Learning what a DUF4325 protein asks of a nanobody

The target is a DUF4325 domain-containing protein from Alphaproteobacteria, and the binder is a nanobody. Residue numbers simply count along each chain as shown.

Target sequence: MMMQTIDLDRLTGNGKVHNLSGHVRGLAARTEFGLDDLDTASAQVRVIVPDHVYSLSPSFVQGLFSASVKALGNNPATFFSHYEIVASELVRRQIDRAMLNITLDRDFTAN

Starting nanobody: EVQLVESGGGLVQAGGSLRLSCVASGIDISGDLVAWYRQPPGNERDWVATILDDDTSYADSVKGRFTVSRDNAKNTLYLQMNSLEPEDTATYYCWDSKYDIWGQGTLVTVSS

This is the structural model for those sequences.
């Protein structure tokens, strides 16, 4: 089946924005890309972070993905099996850090 | 060429301890978010513990009893399991998030 692609370059104003930050902005991006629907679909989601984006703040990543982690059973392996992250090494580590923080803050028994 | 290999499983009495190892080859896991999972017989694979750098996170069922650690010089992830209970019986797997790869698993059986 097809892979769905979301490209965070849509958020950079033609490359003018190099750092994505803010929980509210993460939630807005989640809505813009329709991640609630994609989290229930069987197709994988490729997330492209363009090279000119140097950082994603913890709050932005939480706004974008915290609901996905919950929807996917609070299970990091299930999350990364569903989401293919295409990003620089530095940005990937920022996403990994945010995932760890989400799991520290999660009550896995509530899901 | 890229592999994770778990070892250290076996039969242990309740209340006992066991240390699992996961050796990575073909990749360097020292900067990766890596985790332990377990699959009890006839059940789904459950998350156990995660480590990134020196920071760790644990499932509630194992907090205070299990400790995840790594030895970057040996490219190895460890799980120290203390105060083992029969409910800890499972095949234990390590997982690297960056490459989305799993080891083959090592069986831990905890008898009463």

Nobody has made or tested any of the binders described here; the structures are computed, and every effect on binding is a prediction.

Begin with Ser97, in the binder's CDR3 loop. It rests against the target's Phe80, and its backbone hydrogen-bonds to the target's Arg92. If Ser97Lys went into the binder, would the complex with the target be more or less stable? Much more stable, according to the prediction, so Lys97 is carried forward and this design becomes the current lead. The new side chain still lies against Phe80 and now also reaches the target's Asp96, where it forms a salt bridge. The backbone bond to Arg92 is no longer seen. A likely reason for the gain is charge: a positive lysine suits a negative aspartate, and a short, neutral serine has no such attraction to offer.

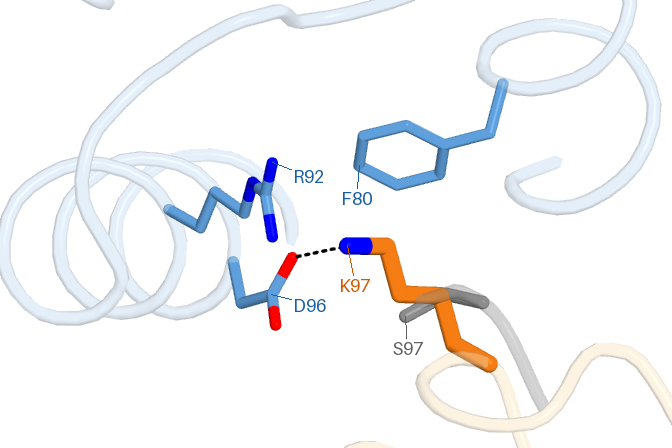
Ser97Lys in close-up, with the old side chain in gray, the new one in orange, and the target's Phe80, Arg92 and Asp96 in blue. Dashes in these pictures mark polar contacts in a single prediction; the discussion ignores those that don't recur across predictions.

Move to CDR2, where the binder's Asp55 sits against the target's Leu100. Determine whether binding rises after Asp55Glu, a substitution that keeps the negative charge and lengthens the side chain. No, it is predicted to stay about flat, and the current lead keeps Asp55. Glu55 still touches Leu100 and adds a salt bridge with the target's Arg97. Opposite charges should attract, yet the extra bond brings no predicted gain. Perhaps it is offset by the cost of holding a longer, more flexible side chain in place.

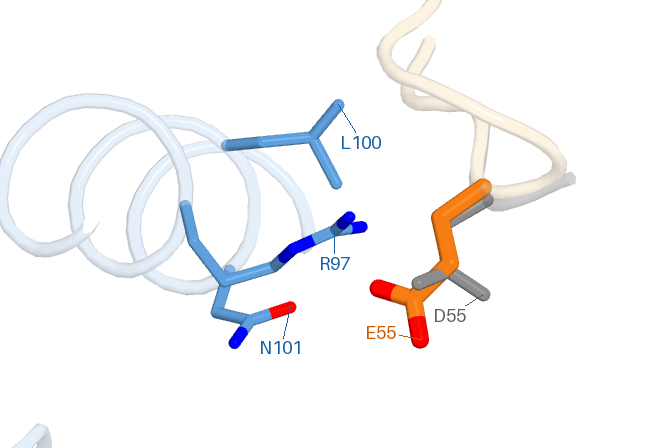
Asp55Glu in close-up, with the target's Arg97, Leu100 and Asn101.

Also in CDR2, the binder's Leu52 nestles against Asp96 and Arg97 of the target. Were the binder to carry Leu52Lys, how would it fare against the target relative to the current lead? Far worse, by the prediction, so Leu52 stays. The model finds no placement of this variant that can be trusted, which means its new contacts cannot be read. One plausible cause is that the substitution trades a greasy side chain for a positive charge in a spot that already has the target's positive Arg97 beside it.

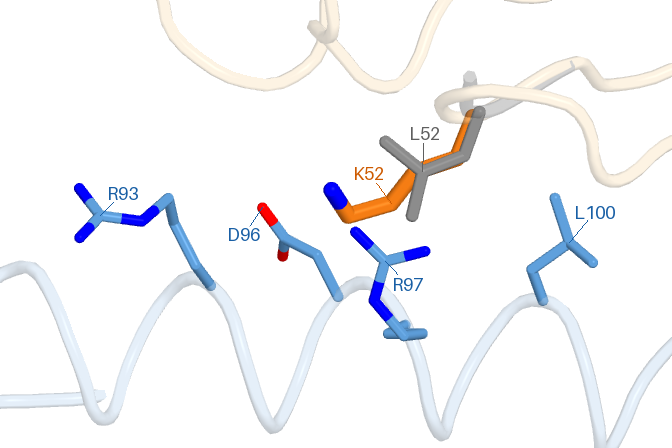
Leu52Lys laid onto the earlier design's pose, with the target's Arg93, Asp96, Arg97 and Leu100.

Ser57, near the end of CDR2, hydrogen-bonds to the target's Thr103 and lies against Leu104. Methionine is longer and greasier, and Leu104 is itself greasy. Is this binder a worse binder after Ser57Met than the current lead is? Yes, it is predicted to bind far worse, and Ser57 is retained. Again the modelled complex is too uncertain to give reliable contacts. Size may be the trouble: methionine is much bulkier than serine, and there may be little room for it here.

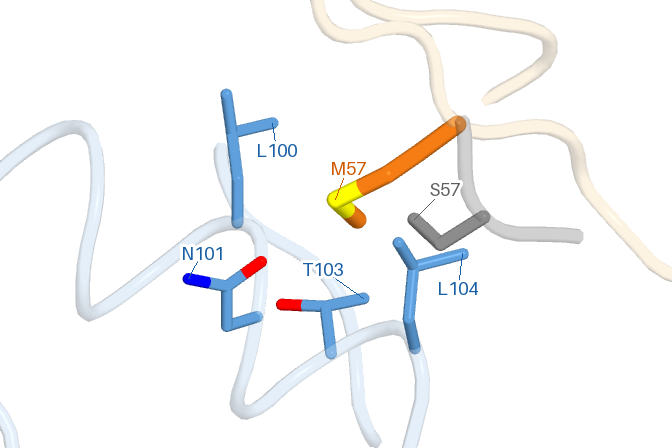
Ser57Met in close-up, with the target's Leu100, Asn101, Thr103 and Leu104.

The next step changes two binder residues together. Leu33, in CDR1, touches the target's Asp96, and Leu52 touches Asp96 and Arg97. If Leu33His + Leu52His went into the binder, would the complex be more or less stable? Much less stable, the prediction says, and both leucines remain in the current lead. No dependable arrangement emerges for either histidine. Both substitutions put a polar ring where a greasy side chain had been, which may weaken the packing, but the pair alone cannot show how much each one contributes.

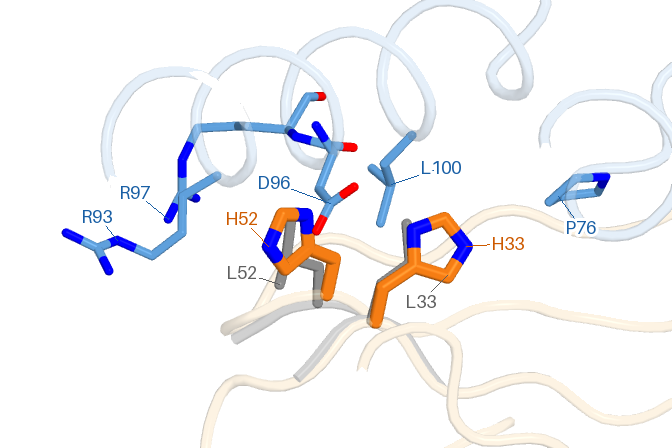
Leu33His + Leu52His laid onto the earlier design's pose, with the target's Pro76, Arg93, Asp96, Arg97 and Leu100.

Return to Leu52 alone, still in contact with the target's Asp96 and Arg97. Determine whether binding rises after Leu52Pro, which keeps the residue nonpolar. No, it is predicted to fall a long way, and the current lead is unchanged. The variant's position on the target is not well defined, so there is no new contact to point to. Proline's side chain closes back onto its own backbone, which makes it rigid, and it likely cannot replace leucine's flexible reach or suit the loop's shape.

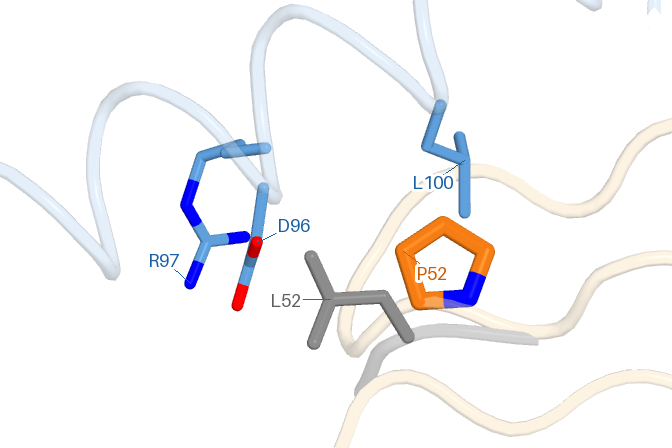
Leu52Pro laid onto the earlier design's pose, with the target's Asp96, Arg97 and Leu100.

What about a larger greasy residue in CDR1? The binder's Leu33 lies against the target's Asp96. Were the binder to carry Leu33Phe, how would it fare relative to the current lead? Roughly on par, by the prediction, so Leu33 is kept. Phe33 still meets Asp96 and also touches the target's Pro76 and Leu100. The position seems to accept either greasy side chain, and the wider contact of the aromatic ring does not translate into a predicted improvement.

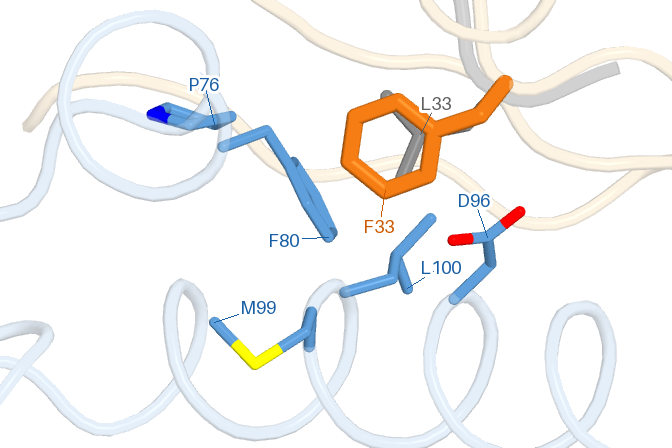
Leu33Phe in close-up, with the target's Pro76, Phe80, Asp96, Met99 and Leu100.

Now take Leu52Val + Ser57Met, both in CDR2. In the current lead, Leu52 touches the target's Asp96 and Arg97, while Ser57 hydrogen-bonds to Thr103 and rests on Leu104. Is this binder a worse binder after the two substitutions than the current lead is? Yes, far worse as predicted, and neither is adopted. Val52 keeps its neighbors and adds Leu100. Met57 touches Leu100 and Thr103 but loses the hydrogen bond and Leu104. Elsewhere, the binder's Thr50 gains Leu100 and its Trp47 loses Thr103. Ser57Met was already predicted to do great harm alone, so it may account for much of this, but the effect of Leu52Val is not isolated.

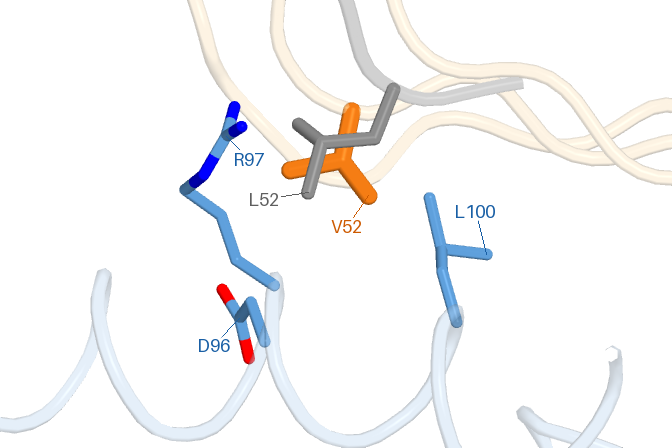
The Leu52Val part of the double substitution, with the target's Asp96, Arg97 and Leu100.

Ser57 can also be made acidic. It still bonds to the target's Thr103 and touches Leu104. If Ser57Asp went into the binder, would the complex be more or less stable? Much less stable, in the prediction, so serine holds its place. The modelled interface is too unsure to describe the aspartate's surroundings. A reasonable inference is that a negative charge is poorly placed beside Leu104, a greasy residue that cannot repay the charge for giving up water.

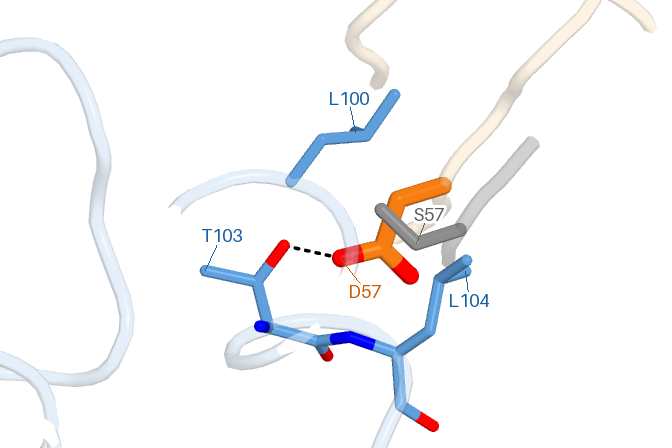
Ser57Asp in close-up, with the target's Leu100, Thr103 and Leu104.

Asp55 in the binder rests against the target's Leu100, and valine would remove its charge altogether. Determine whether binding rises after Asp55Val. No, it is expected to stay about level, and the current lead still carries Asp55. Val55 keeps the contact with Leu100, and the binder's Thr50 now reaches Leu100 too. With glutamate and valine both predicted to match aspartate, a charge at this position appears optional, probably because a nonpolar side chain can also sit comfortably against a leucine.

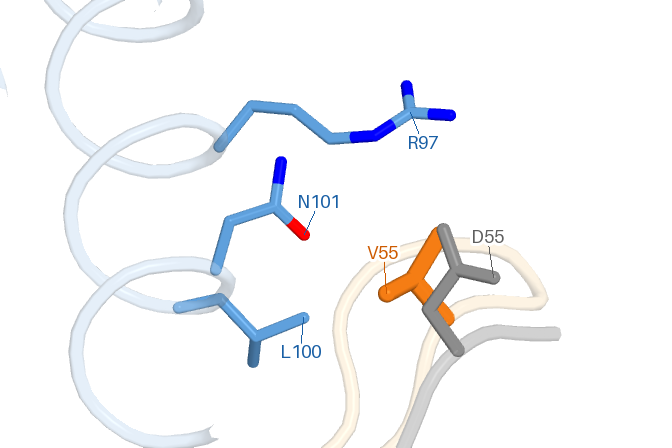
Asp55Val in close-up, with the target's Arg97, Leu100 and Asn101.

Consider trimming Leu52, which touches the target's Asp96 and Arg97, down to a single methyl group. Were the binder to carry Leu52Ala, how would it fare relative to the current lead? Far worse, the prediction says, and leucine stays. Ala52 touches only Leu100, giving up both earlier neighbors. The binder's Trp47 also loses Thr103, and its Asp55 loses Leu100. Alanine is still nonpolar, so the likely shortfall is size: it is too small to fill the space leucine occupied.

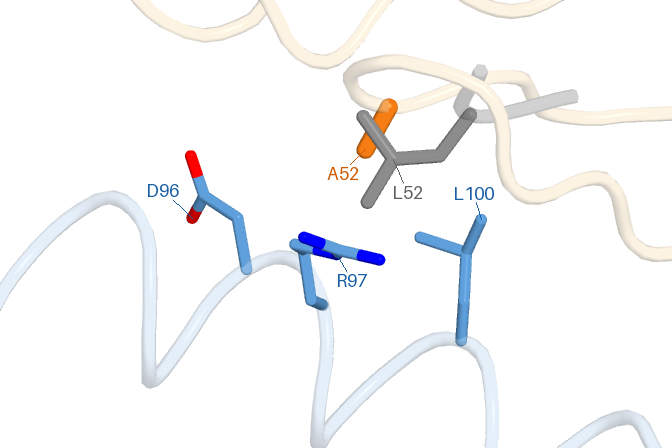
Leu52Ala in close-up, with the target's Asp96, Arg97 and Leu100.

Another pair follows, Ser57Ala + Lys98Glu. Ser57 hydrogen-bonds to the target's Thr103 and touches Leu104; Lys98, in CDR3, has no lasting contact with the target in the current lead. Is this binder a worse binder after the pair than the current lead is? No, it is predicted to bind better, and both substitutions are carried forward in a new lead. Ala57 keeps Leu104 without the hydrogen bond. Glu98 forms a salt bridge with the target's Arg92, although it also sits near the like-charged Asp96. Elsewhere, the binder's Thr50 gains Leu100 and Trp47 loses Asn75. The new charge pairing may help, but the two were never separated, so neither can claim the gain.

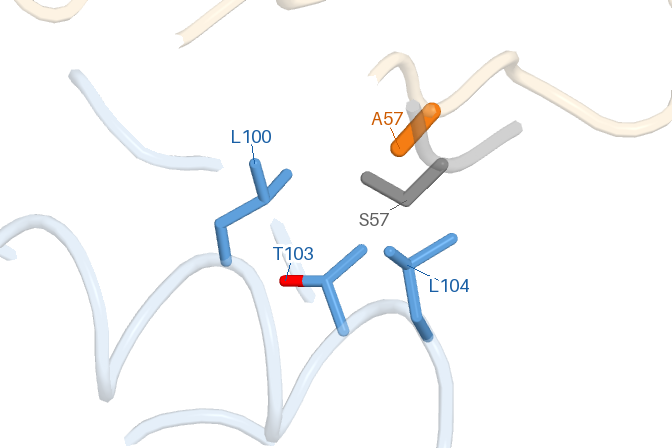
The Ser57Ala part of the double substitution, with the target's Leu100, Thr103 and Leu104.

In this new lead, the binder's Asp32, in CDR1, forms a salt bridge with the target's Arg93, and Glu98 forms one with Arg92. If Asp32His + Glu98Leu went into the binder, would the complex be more or less stable? Much less stable, by the prediction, so both acidic residues stay. Neither His32 nor Leu98 keeps a steady contact with the target. Losing two negative charges that face two arginines probably explains the drop, though the split between them is unknown.

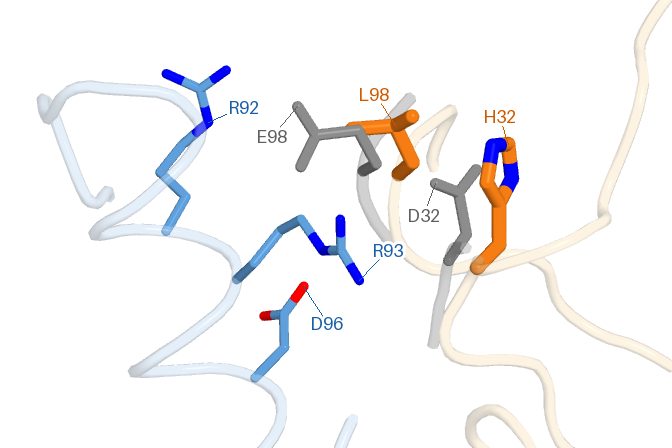
Asp32His + Glu98Leu in close-up, with the target's Arg92, Arg93 and Asp96.

Thr56, in CDR2, lies at the edge of the interface and makes only marginal contact with the target's Leu104. Determine whether binding rises after Thr56Ile. Yes, it is predicted to rise, and Ile56 joins the current lead. Its own contact with Leu104 remains just as marginal. The changes appear elsewhere in the binder: Leu33 now touches the target's Pro76, and Trp47 touches Asn74 and Asn75. Isoleucine's greasier side chain might act indirectly, but the contacts do not show how.

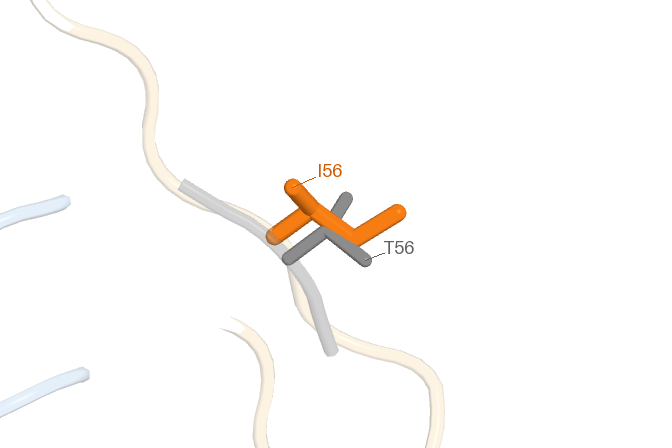
Thr56Ile in close-up, where no target residue is near enough to be drawn.

Leu52 now touches the target's Asp96 and Arg97 and also makes a backbone hydrogen bond to Arg97. Were the binder to carry Leu52Phe, how would it fare relative to the current lead? Worse, as predicted, though not drastically so, and leucine is kept. Phe52 touches Arg93 as well as Asp96 and Arg97, but the backbone bond is gone. The binder's Asp53 gains a salt bridge with Arg93, while Trp47 loses Asn74. The bulkier ring may fit less neatly, so that added contacts fail to make up for what is disturbed.

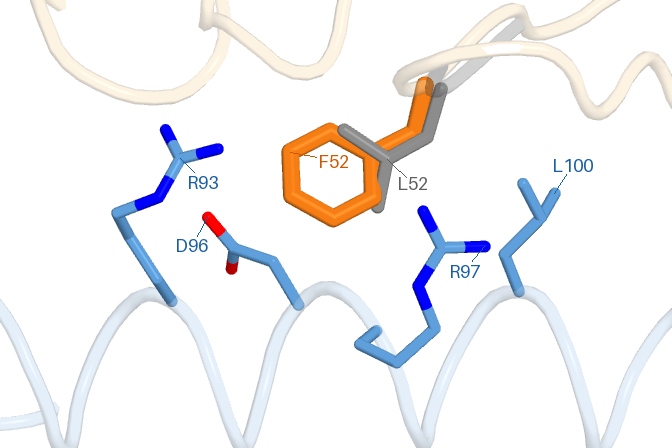
Leu52Phe in close-up, with the target's Arg93, Asp96, Arg97 and Leu100.

Two charged binder residues change in the next step. Asp32 pairs with the target's Arg93, while Lys97 pairs with Asp96 and lies against Phe80. Is this binder a worse binder after Asp32Asn + Lys97His than the current lead is? Yes, it is predicted to bind far worse, and neither substitution is accepted. The model cannot place the variant with any assurance. Asparagine is neutral and histidine is usually mostly so, which likely weakens both charge pairings, but the pair does not reveal which loss matters more.

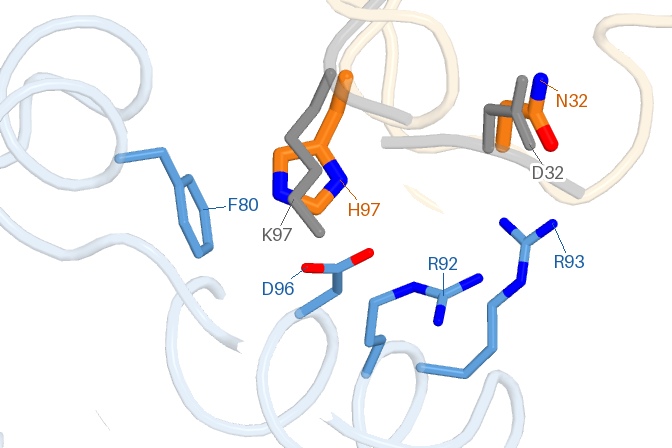
Asp32Asn + Lys97His laid onto the earlier design's pose, with the target's Phe80, Arg92, Arg93 and Asp96.

Gly31, in the binder's CDR1, meets the target through a backbone hydrogen bond to Arg93. If Gly31Ser went into the binder, would the complex be more or less stable? About equally stable, in the prediction, so Gly31 remains. Ser31 makes the same backbone bond to Arg93. Since the contact does not depend on the side chain, a small addition there plausibly changes little.

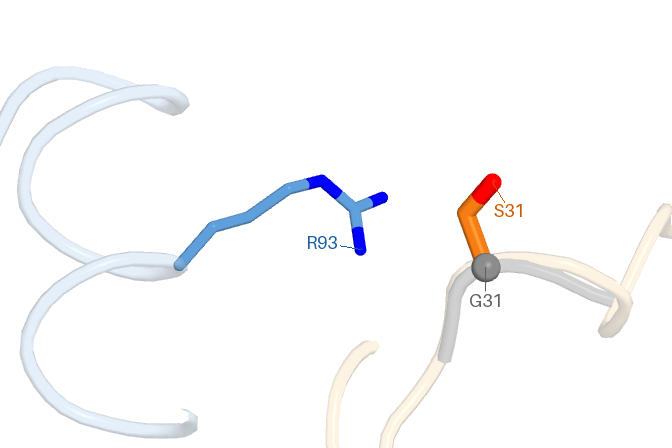
Gly31Ser in close-up, with the target's Arg93.

The best design overall is therefore the lead that took up Thr56Ile. Relative to the starting nanobody it carries Ser97Lys, Ser57Ala, Lys98Glu and Thr56Ile, and it is predicted to bind far better.

Final nanobody: EVQLVESGGGLVQAGGSLRLSCVASGIDISGDLVAWYRQPPGNERDWVATILDDDIAYADSVKGRFTVSRDNAKNTLYLQMNSLEPEDTATYYCWDKEYDIWGQGTLVTVSS

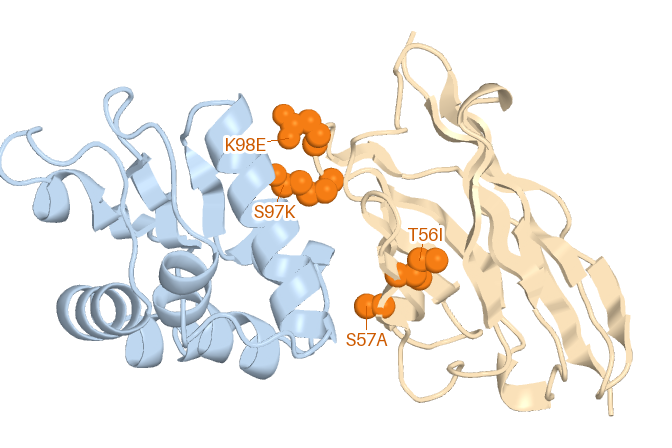
The whole final complex, with the target in pale blue, the binder in pale orange, and the side chains that differ from the start as orange spheres.

What does this target want from a binder? The predictions favor charges matched to its helices. At position 97, lysine facing the target's Asp96 is strongly preferred to serine. Acidic residues at 32 and 98 face Arg93 and Arg92, and losing both together is predicted to be costly, though neither was tested alone.

Position 52 wants leucine: lysine, proline, alanine and phenylalanine are each predicted to be worse, so neither greasiness nor size is enough by itself. Position 33 accepts leucine or phenylalanine, while histidine was tried only alongside a change at 52. Position 57 appears to want something small and uncharged. Methionine and aspartate are predicted to do badly there, and alanine is tolerated at least in company with Glu98.

Positions 31 and 55 are more forgiving, at least for the substitutions tried. Isoleucine at 56 is favored for reasons the contacts leave open. Around these sites, the binder's Tyr37, Trp47, Trp95 and Trp102 line the patch near the target's Asn75, Pro76 and Ala77; they were never varied, so keeping them is the cautious choice. Above all, the predictions advise against putting bulk or charge at 57, replacing Leu52, or stripping away several matched charges at once.